The target is ATP synthase subunit delta from Gammaproteobacteria: MAELTTVARPYAKAAFEHAMAENALSSWSDMIDFAAAVVADKQMKSLLSSPHLTHEQQRDAMLKVCEGKLDAQGQNFIKLLSQNHRLLVLPQIADIFEHLKAEFEKTVDARITSAAELTAEQQDKLKQKLALKLGRQVNIEVKIDADLLGGLVIEAEDMVIDGSVRGKLAKLSETLKV

The starting design is a 64-residue minibinder: MSEELERAIRFLKVVYEIRLGFLYRALRRARSEEEKRRIKEEIKEVEESMRRALEELIEEYRKQ

Co-folded model of the target and the binder:
């Protein structure tokens, strides 16, 4: 029983990261929850546990039952699970996916100090990259500080990334202190 | 009818029974007449799809 959750985790993480990158958490949540409900059905569980069916037959049954509920990427996810003999793990995948989604929805405030102005497009791209790195929704606050000489400083909770020219010069100066 | 065809028919029927079961549960929970109408139409489409799938299965088996 504990091993089903262990097996499920990489699939749940992969689906979650894909859904985050595509801004599709809600639609992936709906797809995975429906597929998990199908797998939990007693008749479907019996079908998926049968030693007389190939993984292709089980895949096709899942896709037929879920017809109209999965987009192309959701269908590909079912195909991947079937190929790896993991369709029966879908309830555990859904549980982990919903946990990851709930944690992501706890927002993180990030302070970005930049040497130069950032366009709205640049801010959006940085926000998306930070969200992927942190696995959390991110609110950004941008401050301009020409004294950085170039680059960015990013502060989020306990994490600090100092990619500024000023920071690199300060570290070099510290190393050379006598 | 051969045991293989009978097994294939039972498999196909079980798959469609599961699919229709989810639609009938959705119909019971539906709150608006528009939602009920959409679900009833989908049920009809699935029942037609089942009939066609069974006919195709039997025809394919005969050609073997």
């Amino acid at each position: 029983m504990a091993e089903l959750t262990t097996v499920a985790r990489p699939y749940a993480k992969a689906a979650f990261e894909h859904a985050m990158a595509e801004n599709a958490l809600s639609s992936w949540s709906d797809m995975i929850d429906f597929a998990a409900a199908v797998v939990a059905d007693k008749q479907m569980k019996s079908l998926l546990s049968s030693p007389h069916l190939t993984h292709e037959q089980q895949r096709d049954a899942m896709l037929k039952v879920c017809e109209g509920k999965l987009d192309a990427q959701g269908q590909n996810f079912i195909k991947l699970l079937s190929q790896n003999h993991r369709l029966l793990v879908l309830p555990q995948i859904a549980d982990i996916f919903e946990h990851l989604k709930a944690e992501f929805e706890k927002t993180v405030d990030a302070r970005i100090t930049s040497a130069a102005e950032l366009t709205a497009e640049q801010q959006d791209k940085l926000k998306q990259k930070l969200a992927l790195k942190l696995g959390r929704q991110v609110n950004i606050e941008v401050k301009i500080d020409a004294d950085l000489l170039g680059g960015l400083v990013i502060e989020a909770e306990d994490m600090v990334i100092d990619g500024s020219v000023r920071g690199k010069l300060a570290k070099l100066s510290e190393t050379l202190k006598v | 009818m051969s045991e293989e065809l009978e097994r294939a028919i039972r498999f196909l029927k079980v798959v469609y029974e599961i699919r229709l079961g989810f639609l009938y549960r959705a119909l019971r929970r539906a709150r608006s007449e528009e939602e009920k109408r959409r679900i009833k139409e989908e049920i009809k489409e699935v029942e037609e799809s089942m009939r066609r799938a069974l006919e195709e299965l039997i025809e394919e088996y005969r050609k073997q």

The binder lays its first helix across a largely hydrophobic patch of the target, formed by F34, A37, V38, M44, L47, A61 and V65 on helices and L53 on a loop. Polar target residues, including D41, Q43, K64 and E67, border the patch.

All structures and outcomes here are computed predictions, and none has been measured in an experiment. Each design is made from, and compared with, the best one so far, called the template.

## Tryptophan at 16

What does Y16W do to a tyrosine that rests against target K64? The modelled interface deteriorates. Tryptophan still lies against K64, so the larger ring finds no new partner, and the contacts alone do not explain the loss.

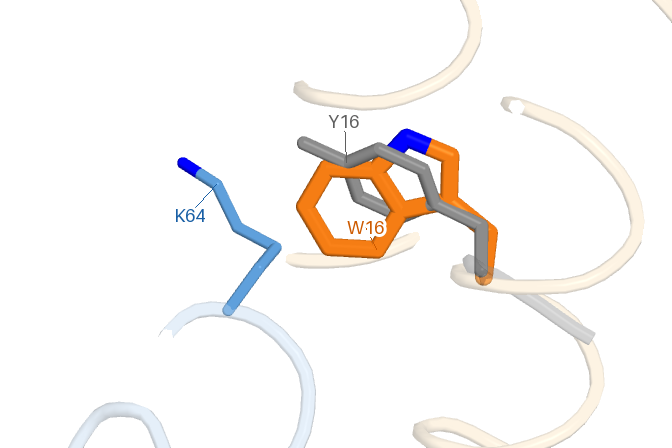
Y16W beside target K64, with the old side chain in gray, the new one in orange and target residues in blue. Only one of the repeated predictions is pictured each time, with dashes for its possible hydrogen bonds; the description keeps to bonds found in a majority of the models.

## Isoleucine at 19

Binder R19 touches target V65 and forms a salt bridge with E67, but also sits near the like charge of K64. How does R19I fare? It is predicted to be severely damaging, and the binder has no reliable pose. Isoleucine removes the repulsion, but probably at too high a price, since it cannot pair with E67.

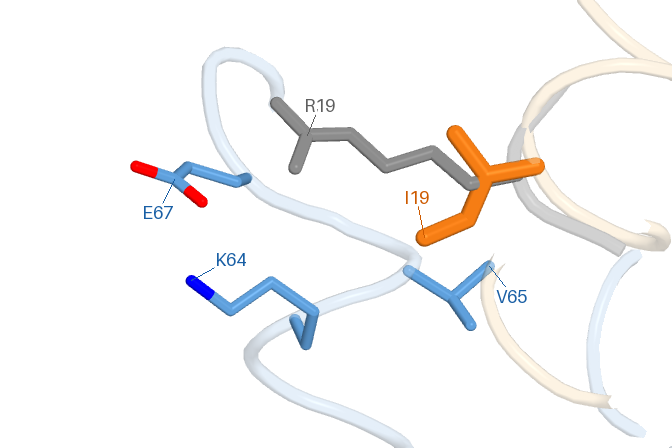
R19I overlaid on the template's pose, with target K64, V65 and E67.

## Swapping charges on helix 2

What happens with R51E and E55R, at two binder positions that have no consistent contact with the target? The swap is predicted to be tolerated, with little change either way. Neither new side chain engages the target, which probably explains the indifference. The template stays as it is.

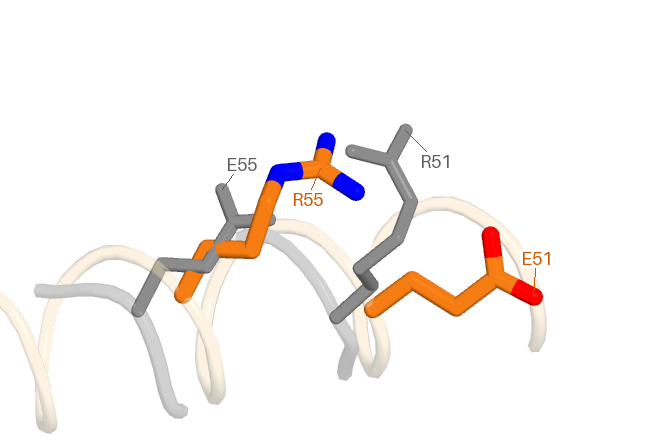
R51E and E55R, with no target residue close enough to draw.

## Positions 11 and 15

Binder F11 sits against target L47 and L53, and V15 against A61 and K64. What comes of F11Y with V15Q? Predicted affinity decreases sharply, and the placement of the binder becomes uncertain. Both mutations bring polar groups into greasy contacts, where shedding water is costly, but either could be responsible.

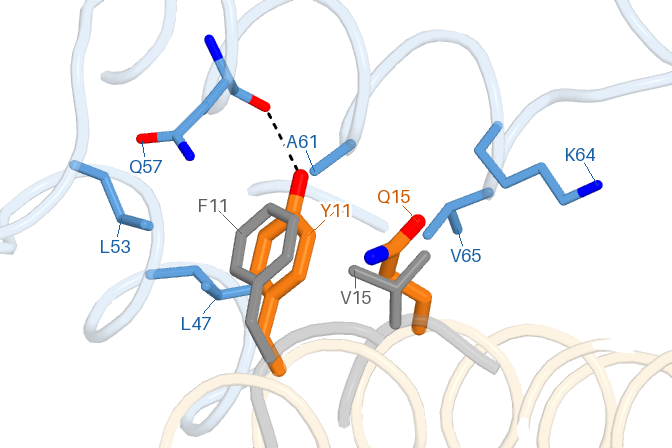
F11Y and V15Q among target L47, L53, Q57, A61, K64 and V65.

## Positions 19 and 25

How does the binder respond to R19L with R25K? R19 holds the salt bridge to target E67, while R25 only grazes target D41. The result is a large predicted loss, with no dependable pose. Given R19I, the missing bridge is the likelier cause, though this pair cannot establish that.

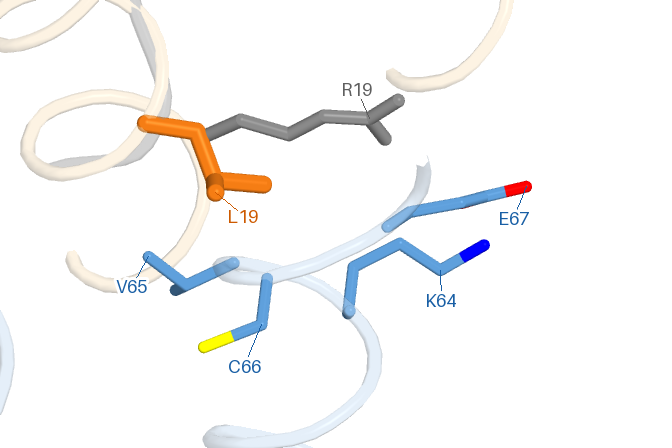
R19L overlaid on the template's pose, with target K64, V65, C66 and E67.

## Aspartate at 53

Binder A53, on helix 2, makes no lasting contact with the target. What does A53D change? The modelled interface improves. The aspartate forms a salt bridge with target K64, giving the second helix a hold on the rim of the site. Its negative charge may also ease the repulsion between that lysine and binder R19. A53D joins the template.

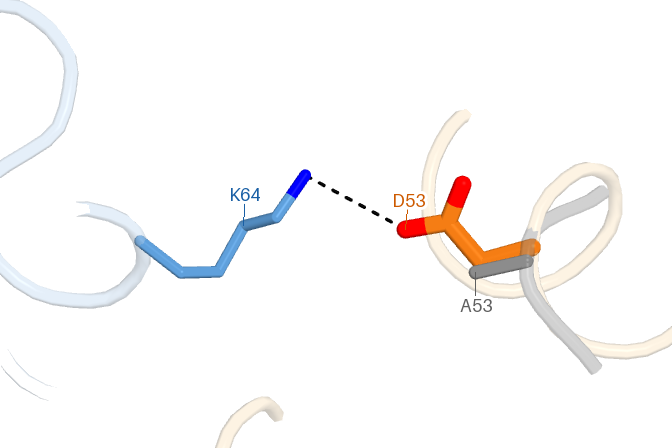
A53D beside target K64.

## Phenylalanine at 16

In the new template, binder Y16 only brushes target K64. What follows when Y16F removes its hydroxyl? The mutation is predicted to impair binding, even though phenylalanine does settle against K64. Both replacements tried here lack the hydroxyl, so that group may be useful near the lysine, but the contacts do not show why.

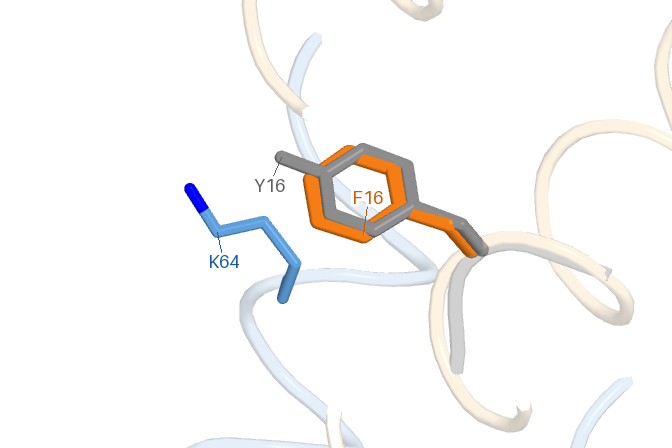
Y16F beside target K64.

## Positions 11 and 19

What about F11L with R19Q? The phenylalanine covers target L47 and L53, and the arginine touches V65 and pairs with E67. Together the mutations are predicted to be advantageous, and both enter the template.

Leucine keeps the contacts with L47 and L53. Glutamine stays against V65 and hydrogen-bonds to E67 and the backbone of K64, plausibly preserving a polar anchor without the charge repulsion. Binder Y16 gains a hydrogen bond to K64, while binder D53 loses its salt bridge. This comparison alone cannot credit either mutation.

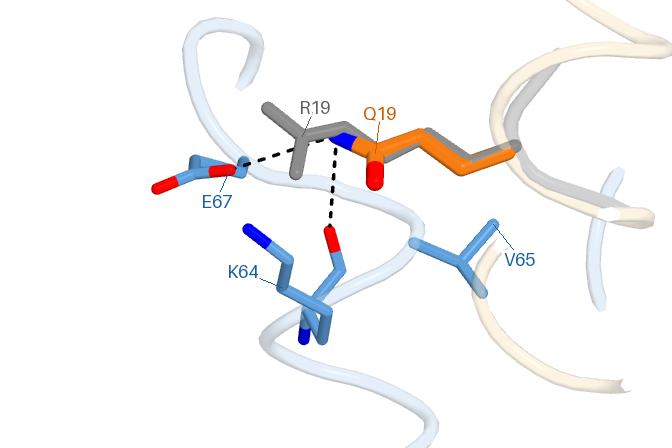
R19Q with target K64, V65 and E67.

## Positions 15 and 22

Binder V15 meets target A61 and K64, while F22 nestles among F34, A37, V38 and D41. Where do V15I and F22N lead? The modelled interface deteriorates badly, leaving no trustworthy pose. A small, polar asparagine seems a poor substitute for a ring in that mostly hydrophobic pocket, although crowding by the isoleucine could also contribute.

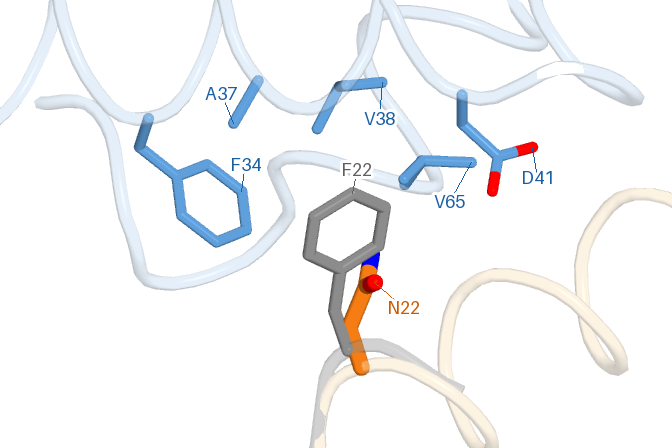
F22N overlaid on the template's pose, with target F34, A37, V38, D41 and V65.

## Alanine at 19

What is the effect of Q19A, which trims the side chain that touches target V65 and hydrogen-bonds to E67 and the K64 backbone? It brings a large predicted loss. Alanine retains the V65 contact but neither hydrogen bond, and the return of the salt bridge from binder D53 to K64 does not compensate. Position 19 appears to need a polar group that reaches E67.

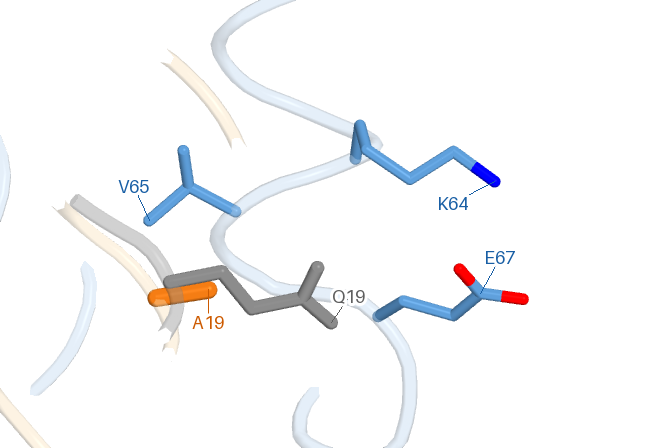
Q19A with target K64, V65 and E67.

## Isoleucine at 11

Binder L11 rests on target L47 and L53. How does L11I, a switch to its isomer, compare? Predicted affinity decreases steeply. The pose shifts, putting I11 against target V38, D41, M44 and V65, while binder Y16 loses K64 and I18 loses Q43. Isoleucine branches closer to the backbone than leucine or phenylalanine, and that shape may fit the original spot poorly.

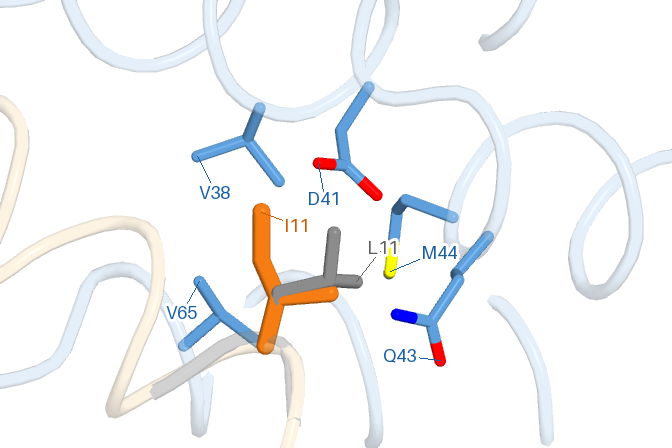
L11I with target V38, D41, Q43, M44 and V65, the old binder overlaid on the new pose.

## Histidine at 18

What does I18H do at the center of the interface, where the isoleucine contacts target Q43, M44 and V65? It is predicted to impair binding severely. The binder adopts a different pose, with histidine against target P10, K13 and A14 and hydrogen-bonded to the target's E17. A polar ring probably suits the surface between M44 and V65 much less than an aliphatic side chain does.

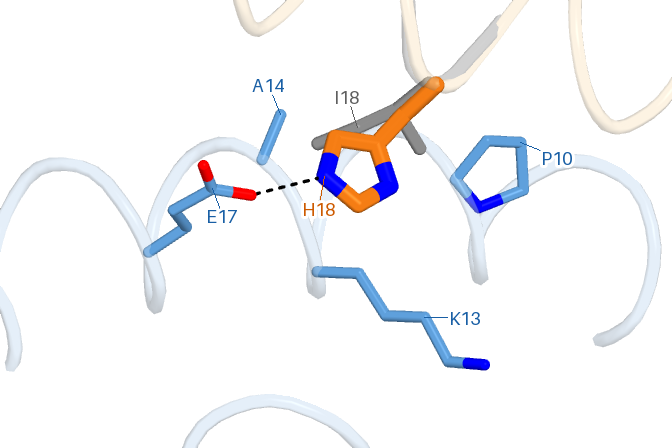
I18H with target P10, K13, A14 and E17, the old binder overlaid on the new pose.

## Arginine at 19

Binder Q19 lies on target V65 and hydrogen-bonds to E67 and the K64 backbone. With L11 in place, what does Q19R do? Predicted affinity increases, and arginine returns to the template. The salt bridge with E67 is back, as is the one from binder D53 to K64, though Y16 loses its hydrogen bond. The two charge pairs apparently outweigh that loss and the repulsion from K64.

This design differs from the A53D template only by F11L, so the earlier predicted gain from F11L with R19Q can now be traced to the leucine.

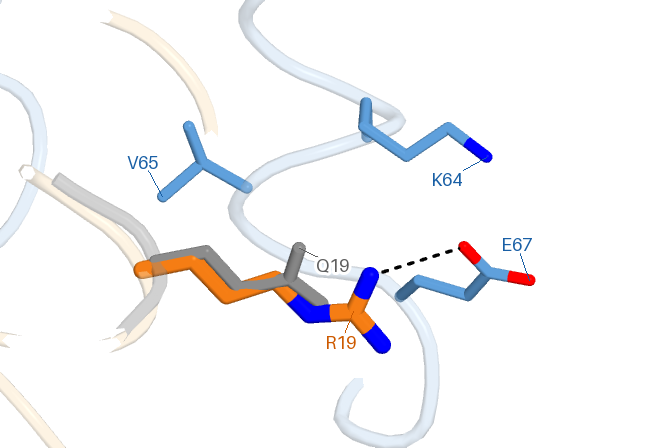
Q19R with target K64, V65 and E67.

## Positions 14 and 18

Binder V14 touches target L47, and I18 spans Q43, M44 and V65. What results from V14S with I18Q? The pair is predicted to be highly damaging, and no pose emerges with confidence. Two hydrophobic contacts turn polar at once. That agrees with I18H, but leaves the separate importance of V14 unknown.

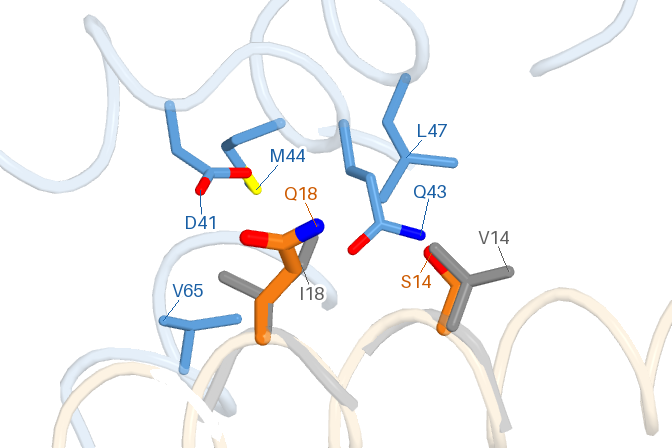
V14S and I18Q overlaid on the template's pose, with target D41, Q43, M44, L47 and V65.

## Positions 15 and 17

How do V15T and E17K fare, when binder V15 contacts target A61 and K64, and binder E17 hydrogen-bonds to Q43? Predicted affinity is about the same, and the template is kept. Threonine preserves both of valine's contacts, probably because the two share a branched shape. Lysine leans on Q43 without the hydrogen bond. Nearby, binder L11 picks up target Q57, while V14 loses L47.

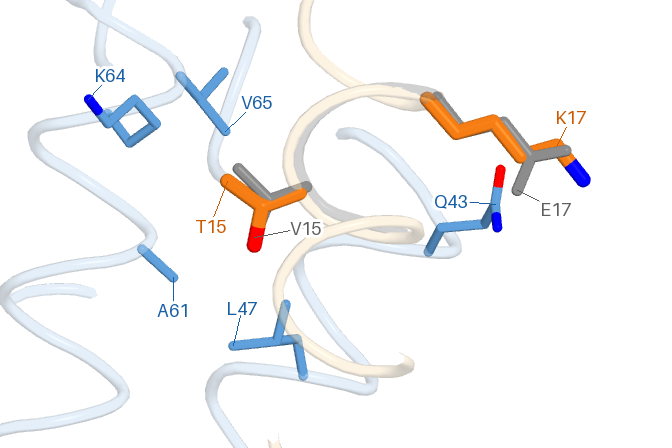
V15T and E17K with target Q43, L47, A61, K64 and V65.

## Positions 15 and 18

What happens when V15S and I18K replace the valine on target A61 and K64 and the isoleucine on Q43, M44 and V65? The modelled interface deteriorates drastically, and the binder has no settled position. Lysine would put a charge on the hydrophobic center, and serine lacks the methyl group that threonine keeps. Their shares of the loss cannot be separated.

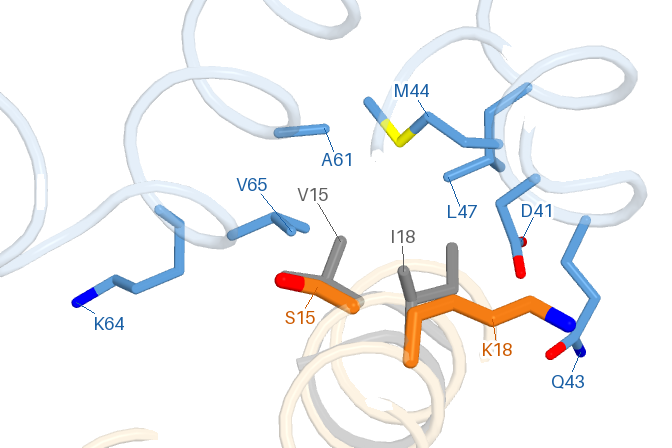
V15S and I18K overlaid on the template's pose, with target D41, Q43, M44, L47, A61, K64 and V65.

## Leucine at 19

What does R19L do by itself, replacing the arginine that lies on target V65 and pairs with E67? The predicted loss is large, again without a credible pose. Leucine needs no help from R25K to have this effect. Like isoleucine and alanine, it offers E67 no polar partner, which is the likely common cause.

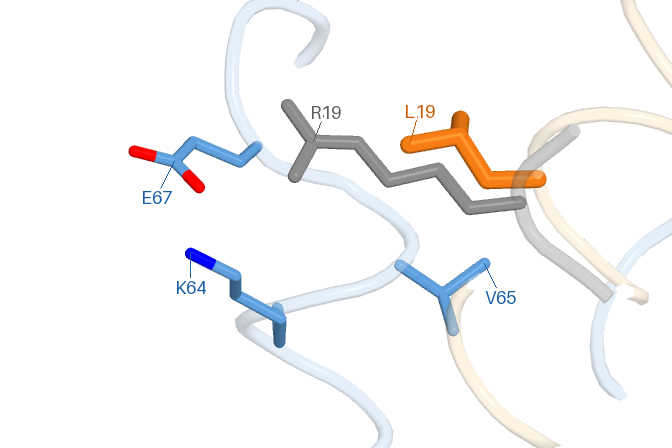
R19L with target K64, V65 and E67.

## Lysine at 17

Binder E17 hydrogen-bonds to target Q43. How does E17K fare alone? It is predicted to be tolerated, with no clear gain, so it is not carried forward. Lysine trades the hydrogen bond for simple contact with Q43, suggesting that this bond contributes little.

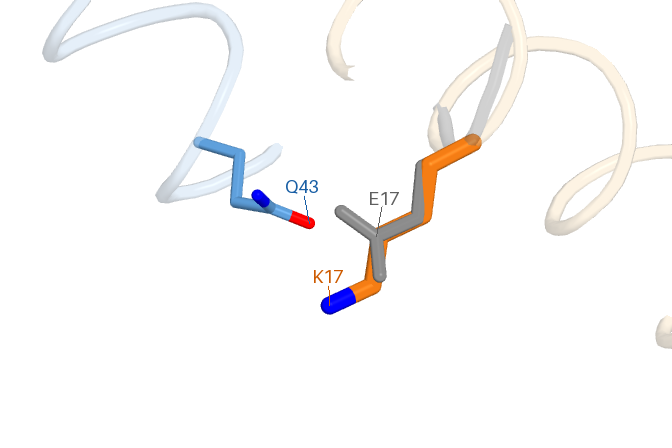
E17K beside target Q43.

## What this target wants

The best design carries F11L and A53D: MSEELERAIRLLKVVYEIRLGFLYRALRRARSEEEKRRIKEEIKEVEESMRRDLEELIEEYRKQ

It is predicted to bind far better than the starting design, with a confidently modelled interface. That interface also includes salt bridges from binder R25 to target D41 and from binder E42 to target K69, neither tested on its own.

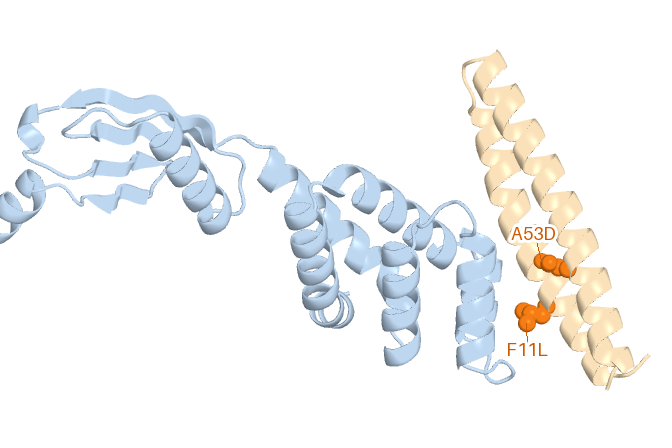
The final complex, with the target in pale blue, the binder in pale orange and the side chains that differ from the start as orange spheres.

The predictions favor a hydrophobic stripe along the binder's first helix. Leucine does best at 11, against target L47 and L53, ahead of phenylalanine and far ahead of isoleucine. Isoleucine suits 18, over target M44 and V65. V14, V15 and F22 complete the stripe, although they were changed only in paired mutations, and threonine appears acceptable at 15.

At the rim, the predictions favor complementary charges: arginine at 19 for target E67, with glutamine as a runner-up, and aspartate at 53 for target K64. Tyrosine is preferred to the other aromatics tried at 16, while binder positions 17, 51 and 55 accept the charge reversals tried. The changes to avoid are a nonpolar residue at 19, isoleucine at 11, and polar or charged side chains in the middle of the stripe, particularly at 18.